# Side-chain swaps in a nanobody against cytochrome b-c1 complex subunit 7

The target is cytochrome b-c1 complex subunit 7 from Dikarya, or possibly one domain of it: MSAPHFASFIIKRPWLYRVFEPISKWYTNAAGYRKLGLKADDLIPEESDIVLQALKRLPPKEAYDRIFRIRRAVQCSVSHQLLPREEQTKPEEDVEYLGPIIREIEAEAKERADLESLSIKKRH

The starting binder is a nanobody, numbered sequentially along its chain: QVQLQESGGGLVQAGGSLRLSCAASRSEFSILLANWYRQPPGMQRELVATITGLTTTEYADSVKGRFTISRDRARNTVYLQMNSLKPEDTGVYYCNALLVNRGSFELDLYWGQGTQVTVSS

Co-folded model of the target and the binder:
Amino acid sequence: MSAPHFASFIIKRPWLYRVFEPISKWYTNAAGYRKLGLKADDLIPEESDIVLQALKRLPPKEAYDRIFRIRRAVQCSVSHQLLPREEQTKPEEDVEYLGPIIREIEAEAKERADLESLSIKKRH
Amino acid sequence: QVQLQESGGGLVQAGGSLRLSCAASRSEFSILLANWYRQPPGMQRELVATITGLTTTEYADSVKGRFTISRDRARNTVYLQMNSLKPEDTGVYYCNALLVNRGSFELDLYWGQGTQVTVSS
Repeated sequence: MSAPHFASFIIKRPWLYRVFEPISKWYTNAAGYRKLGLKADDLIPEESDIVLQALKRLPPKEAYDRIFRIRRAVQCSVSHQLLPREEQTKPEEDVEYLGPIIREIEAEAKERADLESLSIKKRH
Repeated sequence: QVQLQESGGGLVQAGGSLRLSCAASRSEFSILLANWYRQPPGMQRELVATITGLTTTEYADSVKGRFTISRDRARNTVYLQMNSLKPEDTGVYYCNALLVNRGSFELDLYWGQGTQVTVSS
């Protein structure tokens, strides 16, 4: 009830942006990626072998759609525009599509390490 | 306070090679997607190459087979390897990147200041 009116109030009074800049930034960060058509899992950095492995396990359509969403977000940013509201990511569309695969790969790596440790102990 | 810094531009003879680099100045930011643009003298800025993640690349037709975009996941750096350079490749090369702050999930688009590439005949 009051959250949309708070954001609308700040937008209508630009001089308040300087006073509420941390709040405005926080509000934008908490929901901002959806306004660019992104999902939360699109933001996972591609910096580890586990994440790269997980990306290779994505179904081809999901892998294509992820790239499309990221490219579209860059286009929106370059033009200083948000997506039309009907194209923005809805909460129900913001599914965890990569995180579960990452956790699965982590579990596989831990299981392998545990088995290798047991093999070493048995030899002694 | 994060900035993108290009480097590696310069003067080179036709047929030569240059390697451009673009680095994010703060380690807490990650590159989600990066582009190289160029602006030839007296012309509009044009997209040259795009990398999404580490391996998904696209190129303008005019540079396909001669230019390679890549990134170093450990250094938060994007490269443009430019081979078989032609005089028409002359221009100011800009990188831009969609950066995400790992801690806050803040994301924004950043531009570098540009690096001059001049290819003499």

All structures and binding effects described here come from computation rather than measurement.

## CDR1 and CDR2 around the target's Leu43 and Glu46

With Gly53Arg, predicted binding deteriorates sharply relative to the running best, here the starting design. The binder's Gly53, in CDR2, only grazes the target's Glu46. Arginine might seem a natural partner for that acid, but the variant cannot be placed reliably on the target. One possible reason is that a position built for glycine has no room for a long side chain.

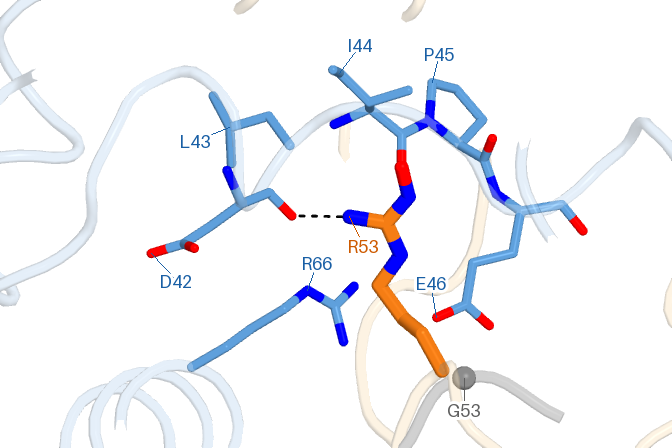
Gly53Arg near the target's Asp42, Glu46 and Arg66, with the old residue in gray, the new side chain in orange and target residues in blue. The close-ups each come from a single predicted structure, whose polar contacts are dashed; the discussion ignores those that don't recur across predictions.

If we introduce Leu32Phe+Leu54Met, the prediction is much looser binding. In CDR1, Leu32 rests against the target's Leu43 and Ile70. In CDR2, Leu54 lies against the target's Glu46 and Leu52 and forms a backbone hydrogen bond with Glu46. Both swaps preserve hydrophobicity, yet no dependable binding arrangement emerges. Shape may therefore matter, although the fault cannot be assigned to either swap.

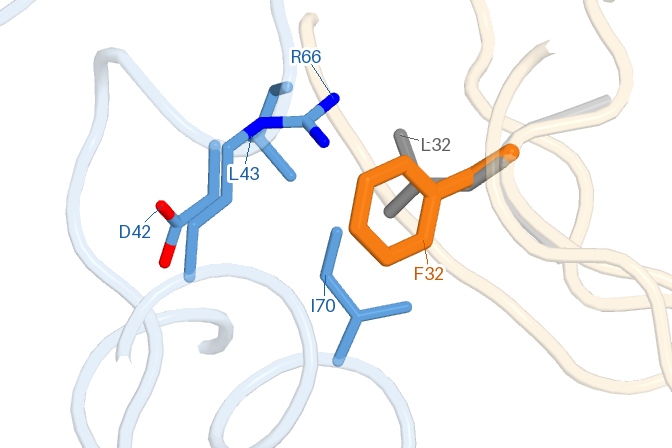
Leu32Phe, laid onto the earlier design's pose, with the target's Asp42, Leu43, Arg66 and Ile70.

The predicted outcome of Leu32Gln+Leu107Val is a loss of binding to the target. Glutamine puts a polar amide where Leu32 meets the target's Leu43 and Ile70, while valine shortens the CDR3 side chain that reaches the target's Tyr33. Either could weaken a nonpolar contact, but the modelled complex is too uncertain to show which does.

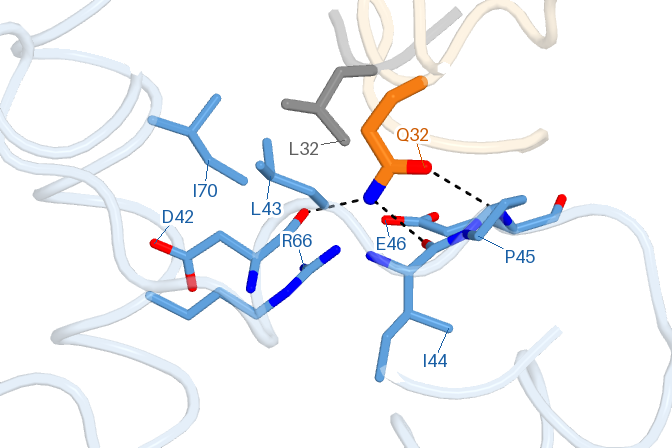
Leu32Gln with the target's Asp42 to Glu46 stretch, Arg66 and Ile70.

The Gly53Asn+Leu54Tyr variant's predicted affinity sinks far below the running best. Both swaps add bulk to the part of CDR2 that approaches the target's Glu46 and Leu52, and again there is no trustworthy model of the complex. Crowding is plausible, and replacing Gly53 could be enough, since the arginine variant fares similarly with no accompanying swap.

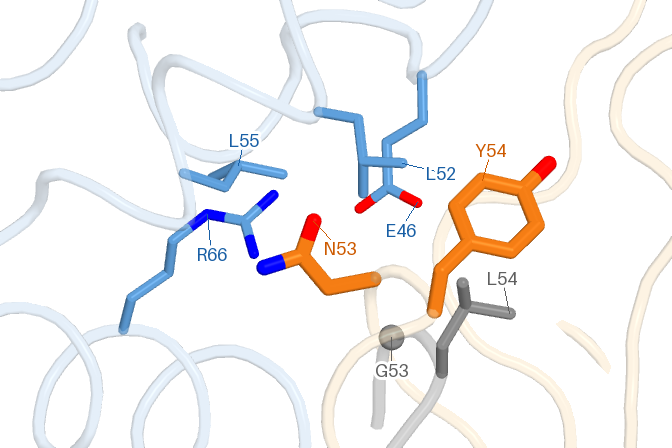
Gly53Asn+Leu54Tyr beside the target's Glu46, Leu52, Leu55 and Arg66.

## The salt bridges and CDR3

Introduced into the running best, Glu58Asp+Arg102Lys produces no net change in predicted binding. The binder's Glu58, in CDR2, lies along the target's Arg71 and forms a salt bridge with it, whereas the shorter aspartate scarcely reaches it. In CDR3, lysine retains both of Arg102's interactions, a contact with the target's Pro45 and a salt bridge to Glu47. This suggests that either basic residue serves at 102 and that the bridge from 58 is not essential. Neither swap is kept.

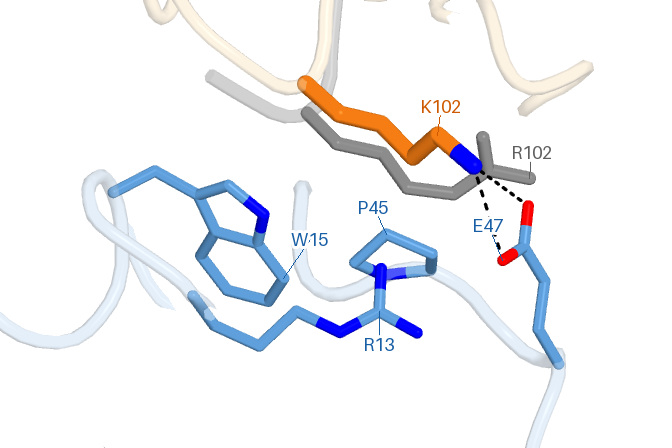
Arg102Lys, with the old binder laid onto the new pose, near the target's Arg13, Trp15, Pro45 and Glu47.

After Leu98Phe, the binder is predicted to bind more tightly. Leu98, in CDR3, contacts the target's Val74, and phenylalanine extends that contact to the adjacent Ala73. The broader ring presumably covers more of this nonpolar helix surface. Because the swap is made alone, the gain can be credited to it, and the variant becomes the running best.

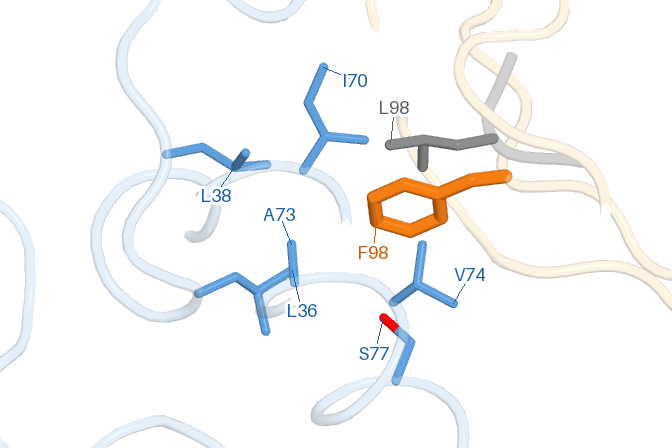
Leu98Phe among the target's Leu36, Leu38, Ile70, Ala73, Val74 and Ser77.

With Phe105Arg, predicted binding persists essentially unchanged. The binder's Phe105 touches the target's Leu43 in the starting design but has no consistent partner in the running best, and arginine only brushes Leu43. Tolerance of so different a side chain suggests that this CDR3 position contributes little here. Phenylalanine stays.

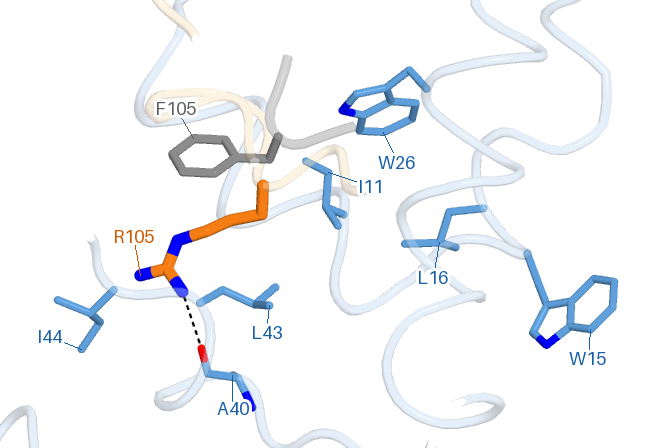
Phe105Arg with the target's Trp15, Trp26, Ala40, Leu43 and Ile44.

## The target's loop from Pro45 to Glu47

If we introduce Ser30Thr+Leu32Phe+Ser104Pro, we expect far looser binding. In CDR1, Ser30 sits against the target's Pro45 and hydrogen-bonds to Glu47, while Leu32 meets Leu43. Ser104, in CDR3, has no lasting target contact, although proline could constrain its loop. The variant finds no convincing position on the target. Phe32 is a suspect because it also occurs in an earlier unfavorable variant, but the added methyl at 30 and the proline cannot be excluded.

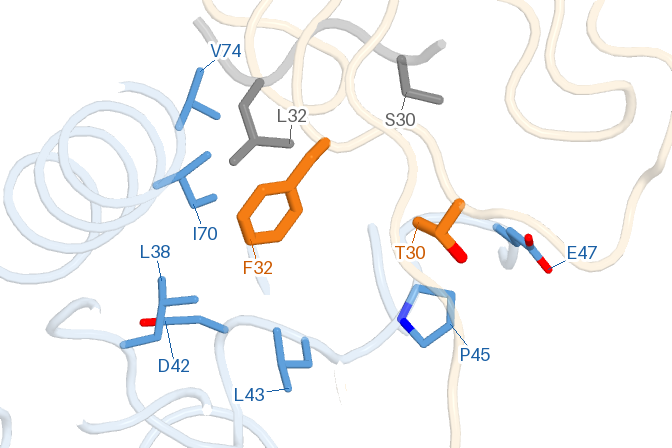
Ser30Thr+Leu32Phe with the target's Leu43, Pro45, Glu47, Ile70 and Val74.

The computed outcome of Leu54Ala+Ser104Thr is a gain in binding to the target. Alanine gives up Leu54's contact with the target's Leu52 but keeps the backbone hydrogen bond to Glu46, which needs no large side chain. Position 104 stays out of steady contact. Elsewhere, the binder's framework Arg71 gains a salt bridge to the target's Glu47, while Glu58 loses its close packing with the target's Arg71 and Leu109 leaves the target's Ser77. A smaller residue at 54 may let the binder settle differently, though neither swap is tested alone. Both enter the running best.

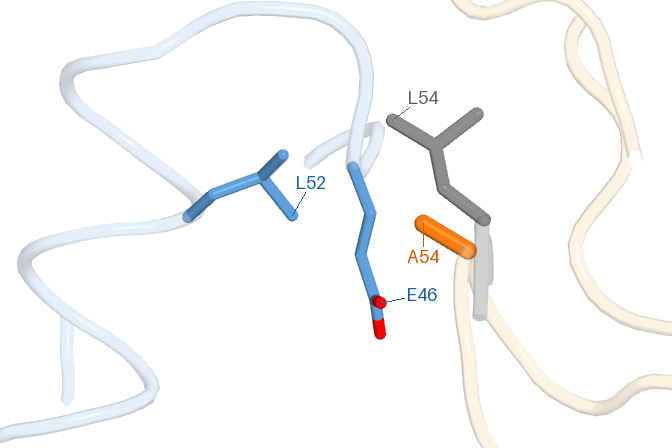
Leu54Ala beside the target's Glu46 and Leu52.

## CDR3 and the target's helix from Ala73 to Val78

The Phe98Leu+Asp108Phe variant's modelled affinity falls well below the running best. Phe98 now spans the target's Ala73, Val74 and Ser77, whereas leucine reaches only Val74. Neither residue at binder position 108 engages the target steadily. The binder shifts: Leu32 trades the target's Leu43 for Ile70, and Glu58 and Leu109 recover their contacts with the target's Arg71 and Ser77. The loss fits the earlier advantage of phenylalanine over leucine at 98, though the swap at 108 may contribute.

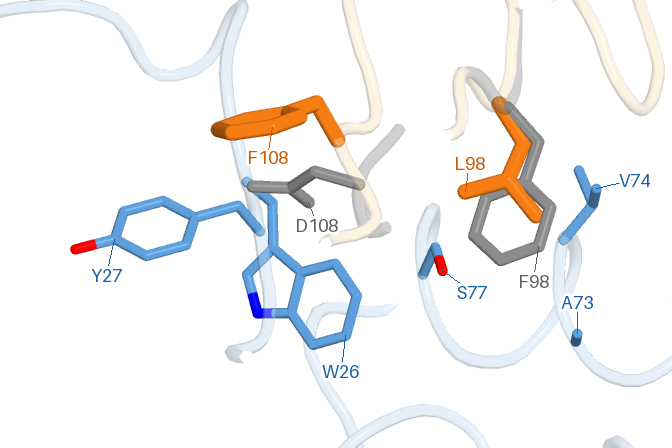
Phe98Leu+Asp108Phe, with the old binder laid onto the new pose, near the target's Trp26, Tyr27, Ala73, Val74 and Ser77.

Introduced into the running best, Phe98Ala+Leu109Arg produces a large loss in predicted binding. Alanine retains only the target's Val74 from the ring's patch. Arginine still touches the target's Val78, as Leu109 does, but brings a charge to a nonpolar partner. The effects spread: Ser30 loses its hydrogen bond to the target's Glu47, Leu107 leaves Tyr33, and Leu32 moves from Leu43 to Ile70. Together the swaps seem to remove hydrophobic support on which other contacts depend.

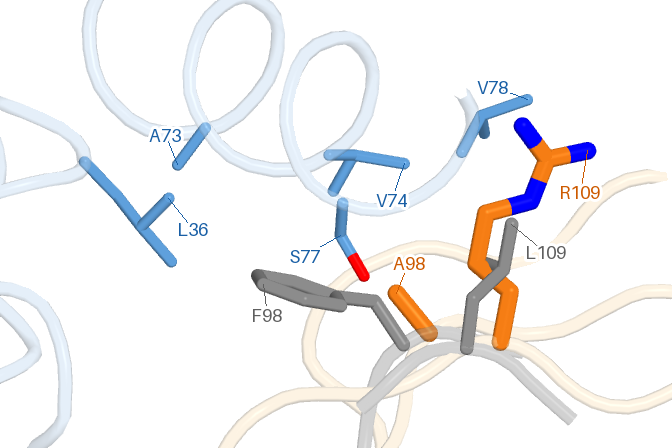
Phe98Ala+Leu109Arg with the target's Leu36, Ala73, Val74, Ser77 and Val78.

After Phe98Met+Leu107Phe, the binder is expected to bind much as before. Methionine also reaches only the target's Val74, but Phe107 adds the target's Leu36 and Leu38 to the Tyr33 and Leu43 contacts that leucine makes. The binder shifts, with Leu32 again exchanging Leu43 for Ile70, Glu58 settling against the target's Arg71, and framework Arg73 hydrogen-bonding to the backbone of the target's Glu47. Wider coverage at 107 may offset narrower coverage at 98, or the long methionine may itself be an adequate substitute. The running best is unchanged.

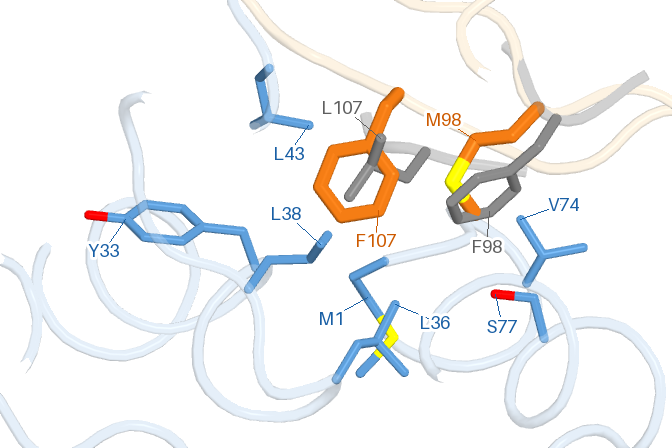
Phe98Met+Leu107Phe among the target's Tyr33, Leu36, Leu38, Leu43, Val74 and Ser77.

## CDR1 and CDR2 along the target's Ile67 to Val74

With Leu33Ala+Ala34Ser+Asp108Tyr, predicted binding improves on the running best. Leu33, in CDR1, lies against the target's Ile70, Arg71 and Val74, while alanine only skims Ile70 and Val74. Positions 34 and 108 make no steady target contact before or after. The binder repositions, bringing Thr52 and Glu58 against the target's Arg71 and Phe98 against Leu38. Removing bulk at 33 may allow this new fit, but the other swaps could act indirectly on loop shape. All three are carried forward.

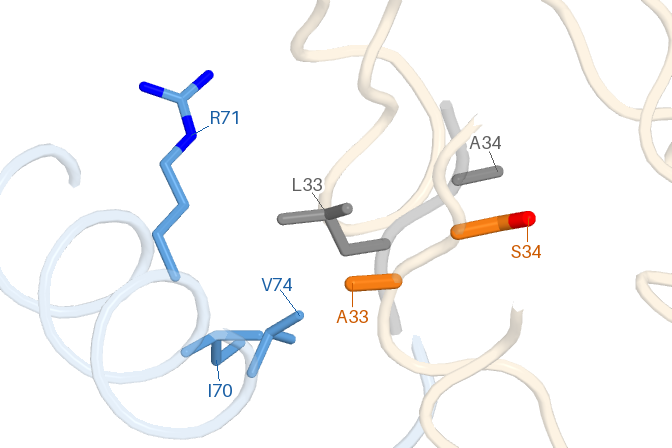
Leu33Ala+Ala34Ser by the target's Ile70, Arg71 and Val74.

If we introduce Leu32Phe+Gly53Tyr+Phe98Val, the model predicts much looser binding. These swaps enlarge Leu32 at the target's Leu43 and Gly53 beside Glu46, and remove the ring that now covers the target's Leu36, Leu38, Ala73 and Val74. No reliable complex is obtained. Each position has been altered in earlier unfavorable variants, so their shares cannot be separated.

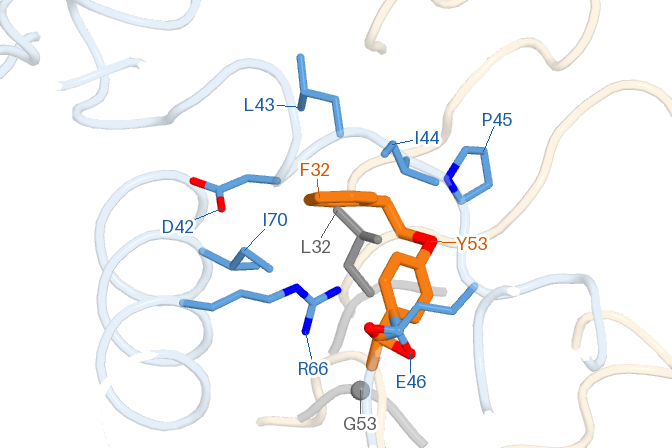
Leu32Phe+Gly53Tyr with the target's Asp42 to Glu46 stretch, Arg66 and Ile70.

The expected outcome of Thr52Val+Thr56His is no real change in binding to the target. In CDR2, valine is similar in shape to Thr52 and keeps its contacts with the target's Ile67, Ile70 and Arg71, but lacks the hydroxyl for the hydrogen bond to Arg71. Histidine, like Thr56, rests on Ile67. The binder moves, and Glu58 no longer nestles against the target's Arg71. Surface coverage appears to matter more here than that hydrogen bond. Both threonines remain.

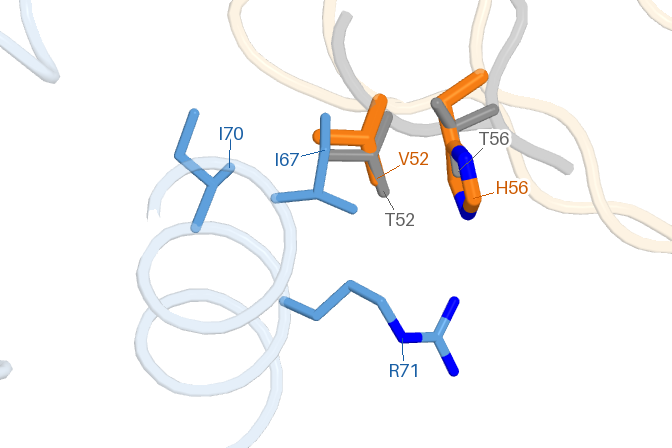
Thr52Val+Thr56His against the target's Ile67, Ile70 and Arg71.

The Gly53Ala variant's computed affinity sinks below the running best. Glycine grazes the target's Glu46, and the added methyl makes further faint contacts with the target's Arg66 and Ile67. In CDR3, Glu106 gains a contact and a hydrogen bond with the target's Tyr27. These additions do not explain the loss. Since arginine is also unfavorable by itself, the position may need glycine's small size or its backbone freedom.

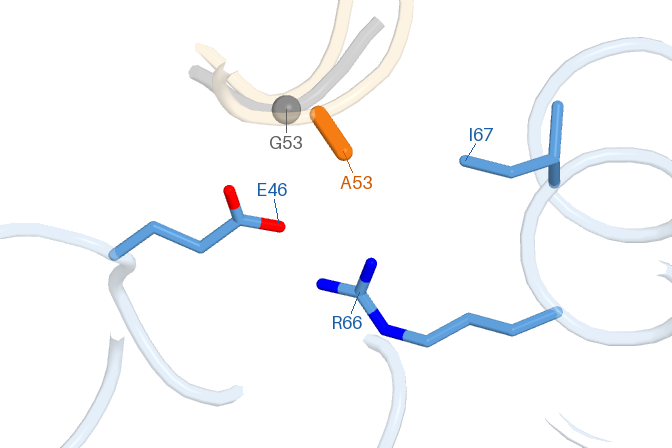
Gly53Ala between the target's Glu46, Arg66 and Ile67.

## The interface as a whole

The overall best design carries Leu33Ala+Ala34Ser+Leu54Ala+Leu98Phe+Ser104Thr+Asp108Tyr. It is predicted to bind far better than the starting nanobody, and its interface is modelled with confidence.

Its sequence is: QVQLQESGGGLVQAGGSLRLSCAASRSEFSILASNWYRQPPGMQRELVATITGATTTEYADSVKGRFTISRDRARNTVYLQMNSLKPEDTGVYYCNAFLVNRGTFELYLYWGQGTQVTVSS

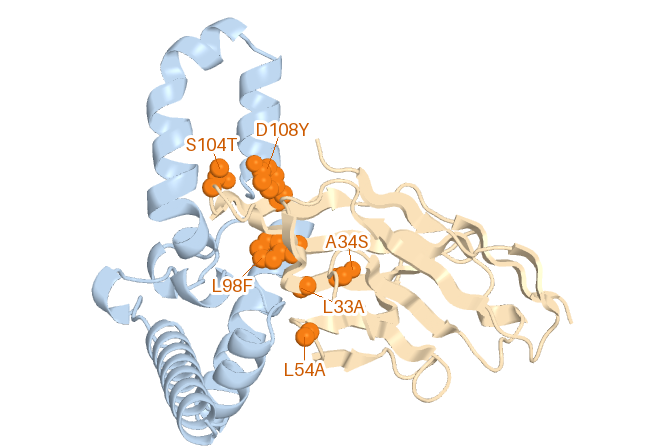
The whole final complex, with the target in pale blue, the binder in pale orange and side chains that differ from the start as orange spheres.

The predictions favor broad hydrophobic coverage from CDR3. Phenylalanine at binder position 98 is the best-supported swap, and it covers the target's Leu36, Leu38, Ala73 and Val74. Around it, the binder's Leu32, Val100, Phe105 and Leu107 meet the target's Leu43, Leu107 also reaches Tyr33, and Leu109 and Trp111 cover Val78.

The target's acidic loop and the adjoining Asp49 take polar partners. The binder supplies the hydroxyl of Ser30 and a basic residue at 102 for Glu47, the backbone of residue 54 for Glu46, and Arg73 for Asp49. Binder positions 52, 56 and 58, along the target's Ile67 to Arg71, appear more tolerant, as does position 105.

The predictions also favor compact residues nearby: glycine at binder position 53 and, on the evidence of combined swaps, alanine at 33 and 54. They argue against replacing Gly53 and against small aliphatic residues at 98. Phenylalanine or glutamine at 32, bulky replacements at 54 and arginine at 109 also warrant caution, although each is seen only alongside other swaps.